# A helical minibinder against the Atlauavirus tusconc8 endonuclease

Target, an endonuclease sequence from Atlauavirus tusconc8: MPQKTDSLNASKSGQRFEVRGRELFERLGYPVLHLKKQFVERDLDYYKLFRISNHPFLELGYKNSFNVDGYSPDLKCILELKGTKQEAGTAQEKIGWDYWKIIEGVYATTGCHLLYIFQGCMEKHPCAIAFENQLKKSGVKGVTILKESEITKEVLDNLKKVCYNNRSV

Starting binder, 71 residues: MTIEEEIEDSEEEIEQMKQVIKLQLERVKKNPSTQEKELYYKLKLALRAEKRDLRRLRRELRRERRRERRR

The predicted pose of the binder on its target:
């Protein structure tokens, strides 16, 4: 009989990974915005940075926004959080949608770097390794792939330095 | 975020995926390269997975409503 240690988490549907990832960043000193009011109170454009509405498919008549999982103002990064409780789940099958959004420039329209973060069983899944390799071969810029378990304050502090060190003052 | 809000988000994403799949199919028809075909099939897999998650969310909503009616 198969054994499941995490199958009966008592929360809604999978929000736990998104919440967990945002709380990790917060504990490490990097706020993550995900509610419209958080953007408004900081004079940040919610429809540019979180519900991405100015994307390359407007010209083809597609008018709906592409939603992200969070925005880090201190890193100037978009967050996508990809986790699963099971080795064989839907997260692995959905990765092609995220790949397509990356290579088609959906995230690039924000002007922000993308942090794509694998969580739980996704961290070690062969599809995550293949995904990273495929992105490297594509030559796309502006994306960093992280494993949630390896994220420390030092990792985020170094990401911040890389972003600011590449800027002209 | 409520289960109802998660369902709405999933439904919108499914419609996004459907539109993108139509676009990618037209690309394959014009340029039937291995790369374009692989992208098309990956998108179809992702749509199937999102639909599966939506069915799960709808079951969870029904369970939540049953618990609320008990008292």
């Amino acid at each position: 009989m198969p054994q499941k240690t995490d199958s009966l988490n008592a929360s809604k549907s999978g929000q736990r990974f998104e919440v967990r990832g945002r709380e990790l960043f917060e504990r490490l000193g990097y706020p993550v915005l995900h509610l419209k009011k958080q953007f408004v109170e900081r004079d940040l454009d919610y429809y540019k940075l979180f519900r991405i509405s100015n994307h390359p498919f407007l010209e083809l008549g597609y008018k709906n926004s592409f939603n992200v999982d969070g925005y880090s103002p201190d890193l100037k990064c978009i967050l996508e959080l990809k986790g699963t409780k099971q080795e064989a789940g839907t997260a692995q099958e959905k990765i092609g949608w995220d790949y397509w959004k990356i290579i088609e420039g959906v995230y690039a329209t924000t002007g922000c770097h993308l942090l794509y973060i694998f969580q739980g069983c996704m961290e070690k899944h062969p599809c995550a390794i293949a995904f990273e390799n495929q992105l490297k071969k594509s030559g796309v810029k502006g994306v960093t792939i992280l494993k949630e378990s390896e994220i420390t304050k030092e990792v985020l502090d170094n990401l911040k330095k890389v972003c600011y060190n590449n800027r002209s003052v | 975020m409520t289960i109802e809000e998660e369902i709405e988000d999933s439904e919108e994403e499914i419609e996004q995926m459907k539109q993108v799949i139509k676009l990618q199919l037209e690309r394959v028809k014009k340029n039937p390269s291995t790369q374009e075909k692989e992208l098309y099939y990956k998108l179809k897999l992702a749509l199937r997975a999102e639909k599966r998650d939506l069915r799960r969310l709808r079951r969870e909503l029904r369970r939540e409503r049953r618990r609320e009616r008990r008292r």

The site combined helical target residues, including Thr90, Glu93, Lys94, Trp97, Trp100 and Glu104, with loop residues such as Phe57 and Tyr62. The binder's first helix lay along those loops and the tryptophans, while its second reached from the tryptophans to Thr90. No binding measurements enter this account; every structure and effect was predicted. Each design was compared with the parent, meaning the best design up to that point.

## Beside target Glu93 and Phe57

The model suggested that p.Leu45Ile enhanced recognition of the target. On the second helix, binder Leu45 had only grazed target Glu93, whereas isoleucine rested against it. Branching nearer the backbone may have suited the glutamate's carbon stem. Although binder Leu39 lost contact with target Tyr99, this design became the parent.

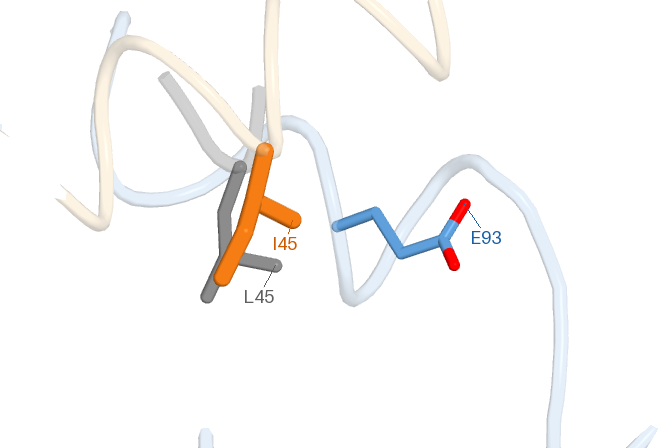
The p.Leu45Ile change beside target Glu93, with the old side chain gray, the new one orange and target residues blue. Only one of the repeated predictions is pictured each time, with dashes for its possible hydrogen bonds; the text counts only contacts that most of the models share.

Under p.Ile7Val and p.Leu23Tyr, predicted binding was better. Both lay on the first helix, where position 7 made no lasting contact either way. Binder Leu23 had skimmed target Phe57 and Trp100; tyrosine settled against both, along with Pro56 and Leu60. Binder Leu39 also regained target Tyr99. A broad ring plausibly suited this hydrophobic patch, though neither change was tested alone. Both were carried forward.

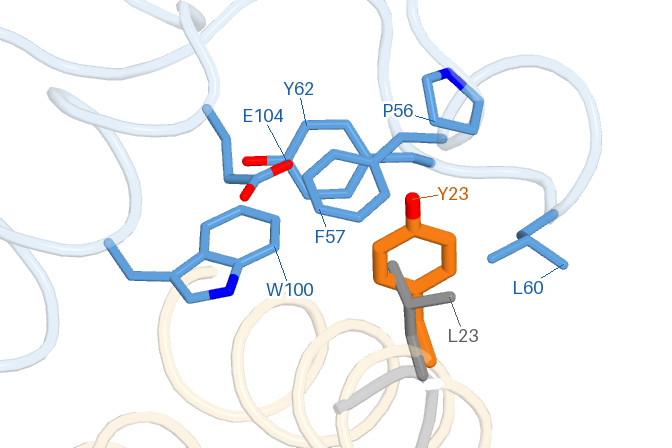
The p.Leu23Tyr change among target Pro56, Phe57, Leu60 and Trp100.

## Around target Thr90, Glu93 and Lys94

Together, p.Ala46Ile and p.Glu60Leu made for a much worse predicted binder. On the second helix, binder Ala46 had nestled against target Lys94 and Trp97, while binder Glu60 had brushed target Ser7, Leu8 and Lys12. The new design could not be placed reliably. Crowding at position 46 was a possible cause, but the pairing left this open.

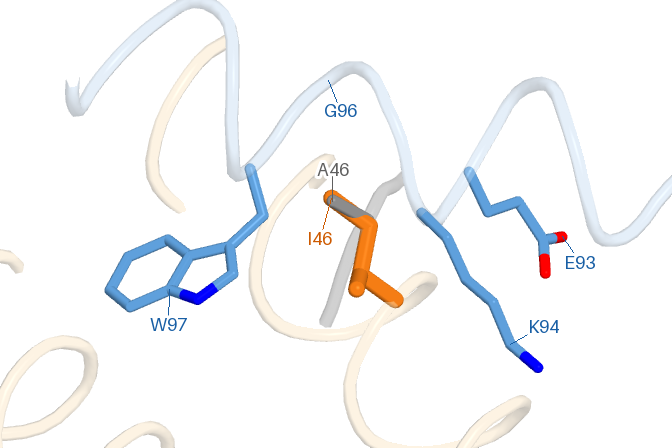
The p.Ala46Ile change beside target Lys94 and Trp97.

With p.Ala49Asn, modelled binding worsened sharply. Binder Ala49, also on the second helix, had sat against target Thr90 and Glu93. Asparagine kept both and added a hydrogen bond to Glu93. However, binder Ala46 lost target Trp97, binder Glu50 stopped nestling against target Lys94, and binder Asp53 lost its hydrogen bond to target Thr90. The extra bulk apparently cost more than the new bond returned.

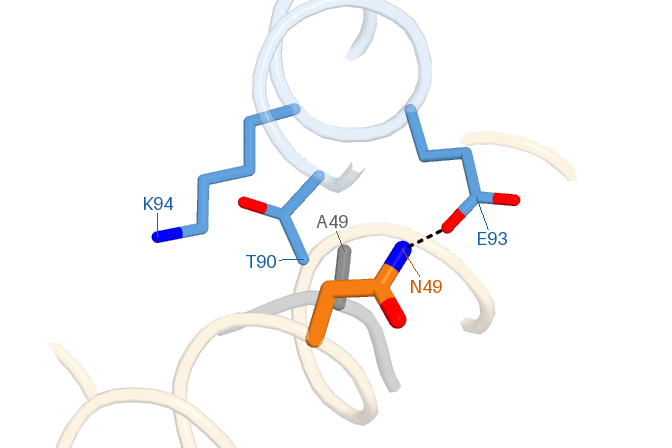
The p.Ala49Asn change facing target Thr90, Glu93 and Lys94.

Had p.Gln19Phe and p.Ala49Leu been adopted, the predicted hold on the target would have been far weaker. Binder Gln19, on the first helix, had lightly met target Leu60, Gly61 and Tyr62. No trustworthy arrangement emerged to show the new contacts. Leucine may have overfilled the alanine's space, although phenylalanine could also have contributed.

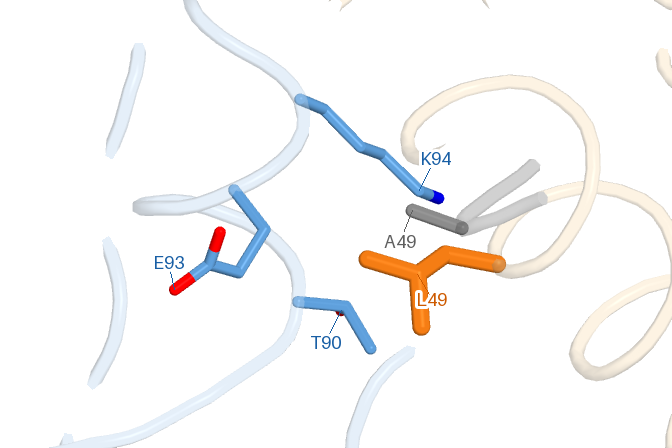
The p.Ala49Leu change near target Thr90, Glu93 and Lys94.

The model suggested that p.Glu60Asp left recognition about the same. The shorter acid exchanged glancing contacts with target Ser7, Leu8 and Lys12 for contact with target Asn9. This peripheral position seemed to tolerate shortening with its charge preserved. The parent was retained.

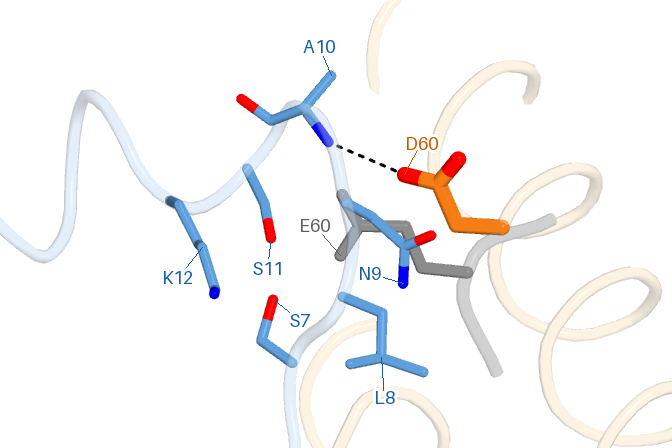
The p.Glu60Asp change beside target residues Ser7 through Lys12.

Under p.Glu13Lys and p.Ala49Met, expected binding was worse. On the first helix, binder Glu13 had hydrogen-bonded to target Trp97 and formed a salt bridge with target Lys101. Lysine still touched the tryptophan but lost both polar links, consistent with reversing the charge. Methionine added target Lys94 to the alanine's contacts, while binder Arg52 lost its bridge to target Glu93. Either change could have been responsible.

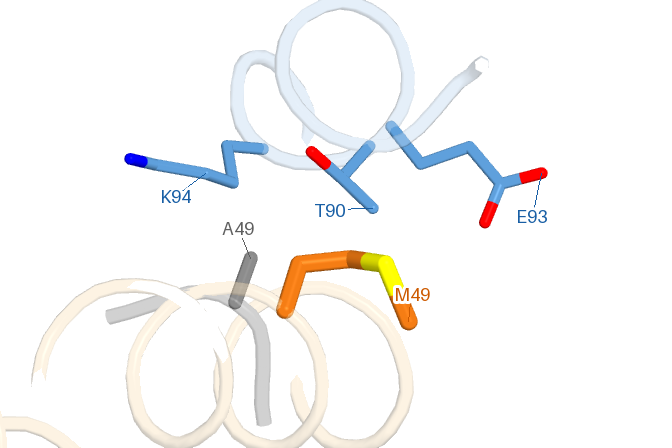
The p.Ala49Met change against target Thr90, Glu93 and Lys94.

The pair p.Gln24Trp and p.Asp53His made for a far poorer predicted binder. Binder Gln24, on the first helix, had hydrogen-bonded to target Trp100. Binder Asp53, on the second, had a hydrogen bond to target Thr90 and a salt bridge to target Lys94. The model found no dependable placement. Both rings added bulk, and histidine removed a negative charge, but these effects could not be separated.

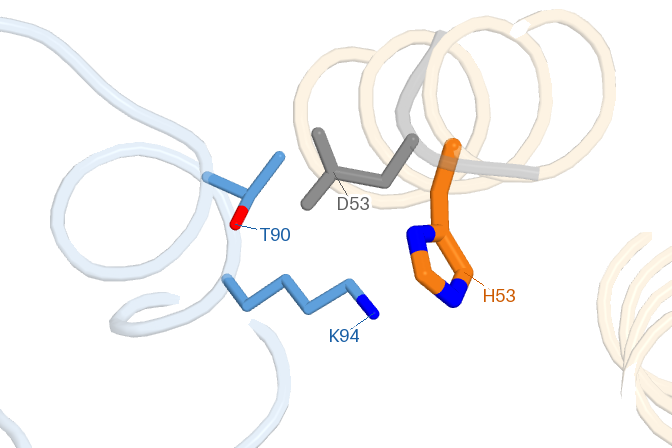
The p.Asp53His change next to target Thr90 and Lys94.

With p.Val20Tyr and p.Ala49Thr, computed binding worsened greatly. On the first helix, binder Val20 had touched target Phe57, Tyr62, Trp97 and Trp100; tyrosine kept all but Tyr62. Threonine reached target Lys94 and hydrogen-bonded to target Glu93, yet binder Asp53 came away from target Thr90. As with asparagine at position 49, a new bond accompanied losses nearby, though here either change might have caused them.

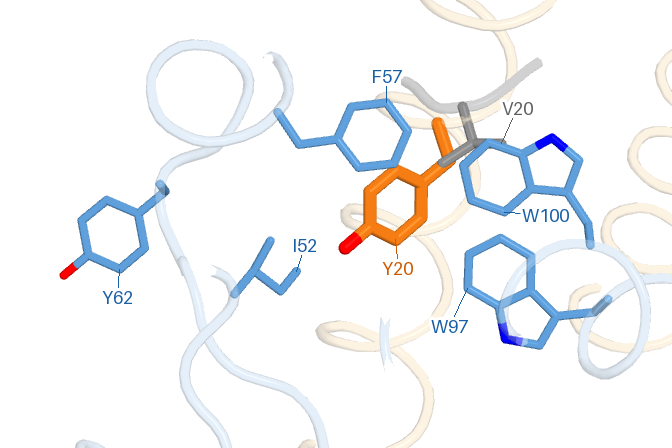
The p.Val20Tyr change among target Phe57, Tyr62, Trp97 and Trp100.

Had p.Ala49Tyr been adopted, the target would have been held much more weakly, by prediction. The ring added target Lys94 to the alanine's contacts, but the binder moved. Salt bridges broke between binder Glu12 and target Lys63, and between binder Arg52 and target Glu93. Since this change came alone, it strengthened the inference that position 49 had little spare room.

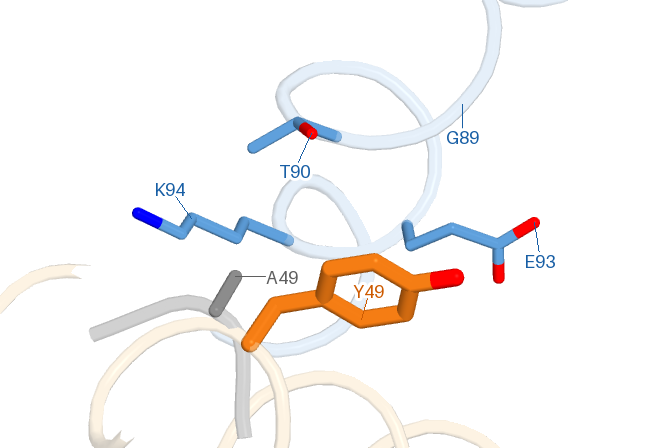
The p.Ala49Tyr change beside target Thr90, Glu93 and Lys94.

## Along the first helix and across to target Tyr99

The model suggested that p.Gln16Asn with p.Lys42Trp hindered recognition. At binder position 16, asparagine kept glutamine's hydrogen bond to target Tyr62 and contact with Trp97, and added Phe66. On the second helix, tryptophan gained target Tyr99 but gave up lysine's hydrogen bond to target Gln134. The binder repositioned, and its Gln24 lost a hydrogen bond to target Trp100. The bulky indole may have forced that movement, though it was not tested alone.

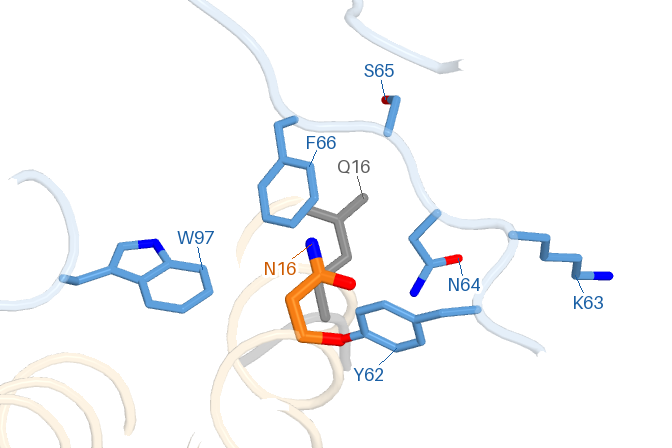
The p.Gln16Asn change near target Tyr62, Ser65, Phe66 and Trp97.

Under p.Glu6Ser, predicted binding was essentially unaffected, and the parent stayed. Early in the first helix, binder Glu6 had only brushed target Gln15, and serine made no persistent contact. The bridge from binder Glu12 to target Lys63 also disappeared, suggesting that neither interaction mattered much.

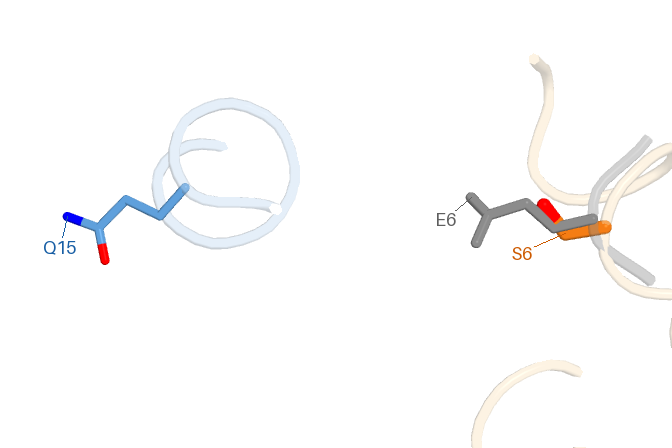
The p.Glu6Ser change near target Gln15.

Alone, p.Arg27Gly made for a much worse modelled binder. Binder Arg27, on the first helix, had formed a salt bridge with target Glu104, which glycine could not replace. The binder slid, and its Tyr23 and Gln24 lost their links to target Trp100. Arginine probably anchored this stretch, though glycine's flexibility might also have loosened the helix.

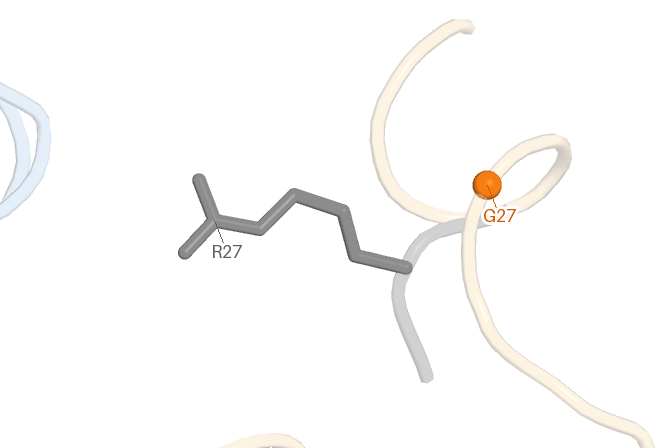
The p.Arg27Gly change, with the old binder laid onto the new pose and no target residue near enough to draw.

## Where both helices met target Trp97

With p.Ala46Phe and p.Ala49Lys, predicted binding deteriorated severely. The two binder alanines had presented methyl groups to target Thr90, Glu93, Lys94 and Trp97, and their replacements gave no credible complex. Larger side chains on neighbouring turns probably kept the second helix from approaching closely.

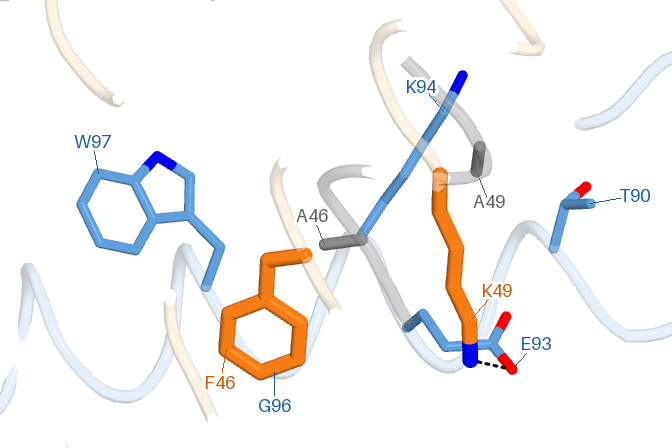
The p.Ala46Phe and p.Ala49Lys changes facing target Thr90, Glu93, Lys94 and Trp97.

Had p.Met17Ile and p.Ala46Leu been adopted, the expected grip would have been far weaker. Binder Met17 and Ala46 had met target Trp97 from different helices, and the model could not position the new design with confidence. Crowding at position 46 again fitted, but replacing flexible methionine with branched isoleucine might also have hurt.

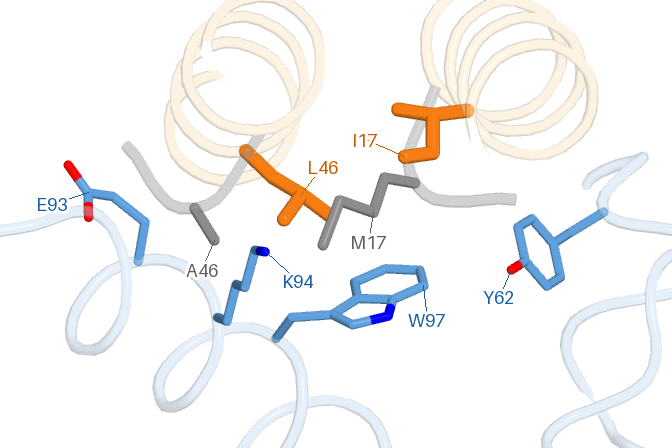
The p.Ala46Leu and p.Met17Ile changes around target Lys94 and Trp97.

The model suggested that p.Gln16Asn with p.Val20Gly enhanced recognition. Binder Asn16 kept glutamine's contacts, reached target Phe66, and gained hydrogen bonds involving the backbone at target Tyr62 and Ser65. Glycine gave up valine's aromatic contacts, merely skimming target Trp97 and Trp100. Binder Glu12 switched its salt bridge from target Lys63 to Arg51. Removing bulk may have let the shorter amide settle into the loop. Asparagine had fared differently alongside binder Trp42, so credit belonged to the pair, and this design became the parent.

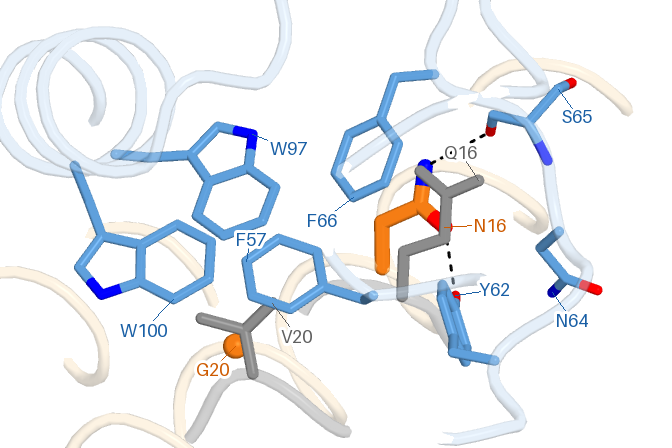
The p.Gln16Asn and p.Val20Gly changes beside target Tyr62, Ser65, Phe66, Trp97 and Trp100.

Under p.Gly20Arg and p.Asp53Glu, computed binding was much worse, with no reliable placement of the binder. Arginine put a long, charged chain where glycine had faced the target's tryptophans. Glutamate kept aspartate's charge but may have been too long to preserve its bonds to target Thr90 and Lys94. Either could explain the loss.

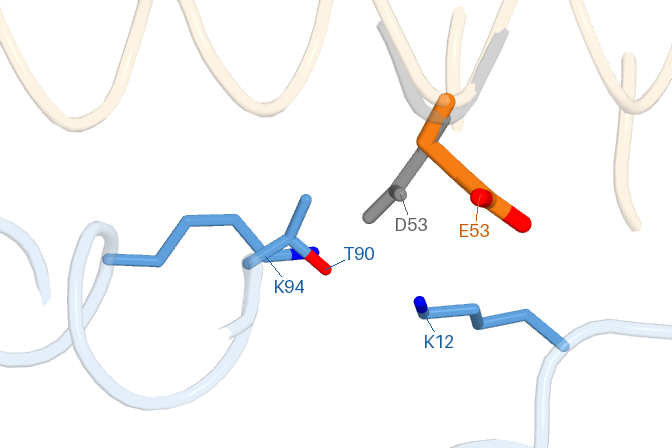
The p.Asp53Glu change near target Thr90 and Lys94, with the variant laid onto the earlier design's pose.

Together, p.Gly20Ala and p.Tyr23Val made for a roughly unchanged predicted binder. Alanine restored contact with target Tyr62 and sat closer against Trp97 and Trp100. Valine surrendered tyrosine's contacts with target Phe57, Leu60 and Trp100, and only grazed Tyr62. Gains and losses may have cancelled, so the ring did not appear indispensable. The parent was kept.

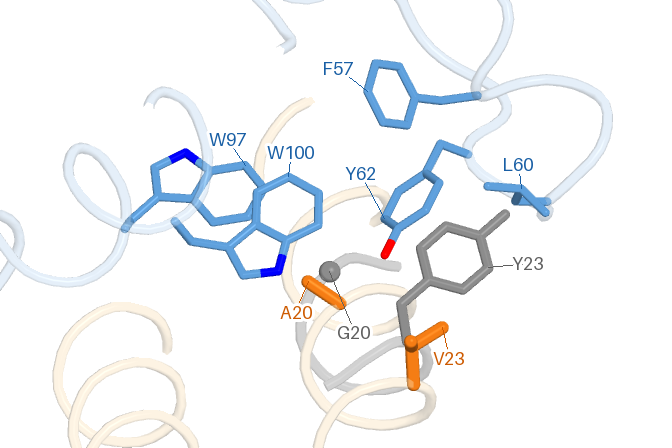
The p.Tyr23Val and p.Gly20Ala changes among target Phe57, Leu60, Tyr62, Trp97 and Trp100.

## The whole interface

The best design carried p.Ile7Val, p.Gln16Asn, p.Val20Gly, p.Leu23Tyr and p.Leu45Ile. It was predicted to bind far better than the starting binder, with a confidently modelled interface.

Final sequence: MTIEEEVEDSEEEIENMKQGIKYQLERVKKNPSTQEKELYYKLKIALRAEKRDLRRLRRELRRERRRERRR

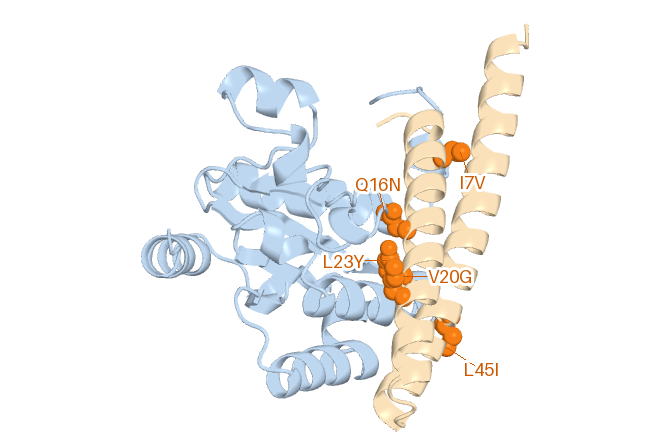
The final complex, with the target pale blue, the binder pale orange and side chains differing from the start shown as orange spheres.

On the first helix, the predictions favored binder Asn16 against the target's Tyr62 loop, paired with a small residue at position 20. Binder Met17 and Tyr23 covered the target's aromatic surface, although valine at 23 was tolerated alongside Ala20. Polar support came from binder Glu13 at target Trp97 and Lys101, binder Gln24 at target Trp100, and especially binder Arg27 at target Glu104.

On the second helix, they favored hydrophobic Leu39, Leu43 and Ile45, small alanines at 46 and 49, and binder Glu50, Arg52 and Asp53 complementing the charges of target Lys94 and Glu93. The case for alanine was firmest at 49, since positions 46 and 53 were never changed alone. Overall, the predictions argued against adding bulk at binder positions 20, 46 and 49 beyond what a small residue supplies, and against stripping well-placed charges, even where a replacement offered new contacts.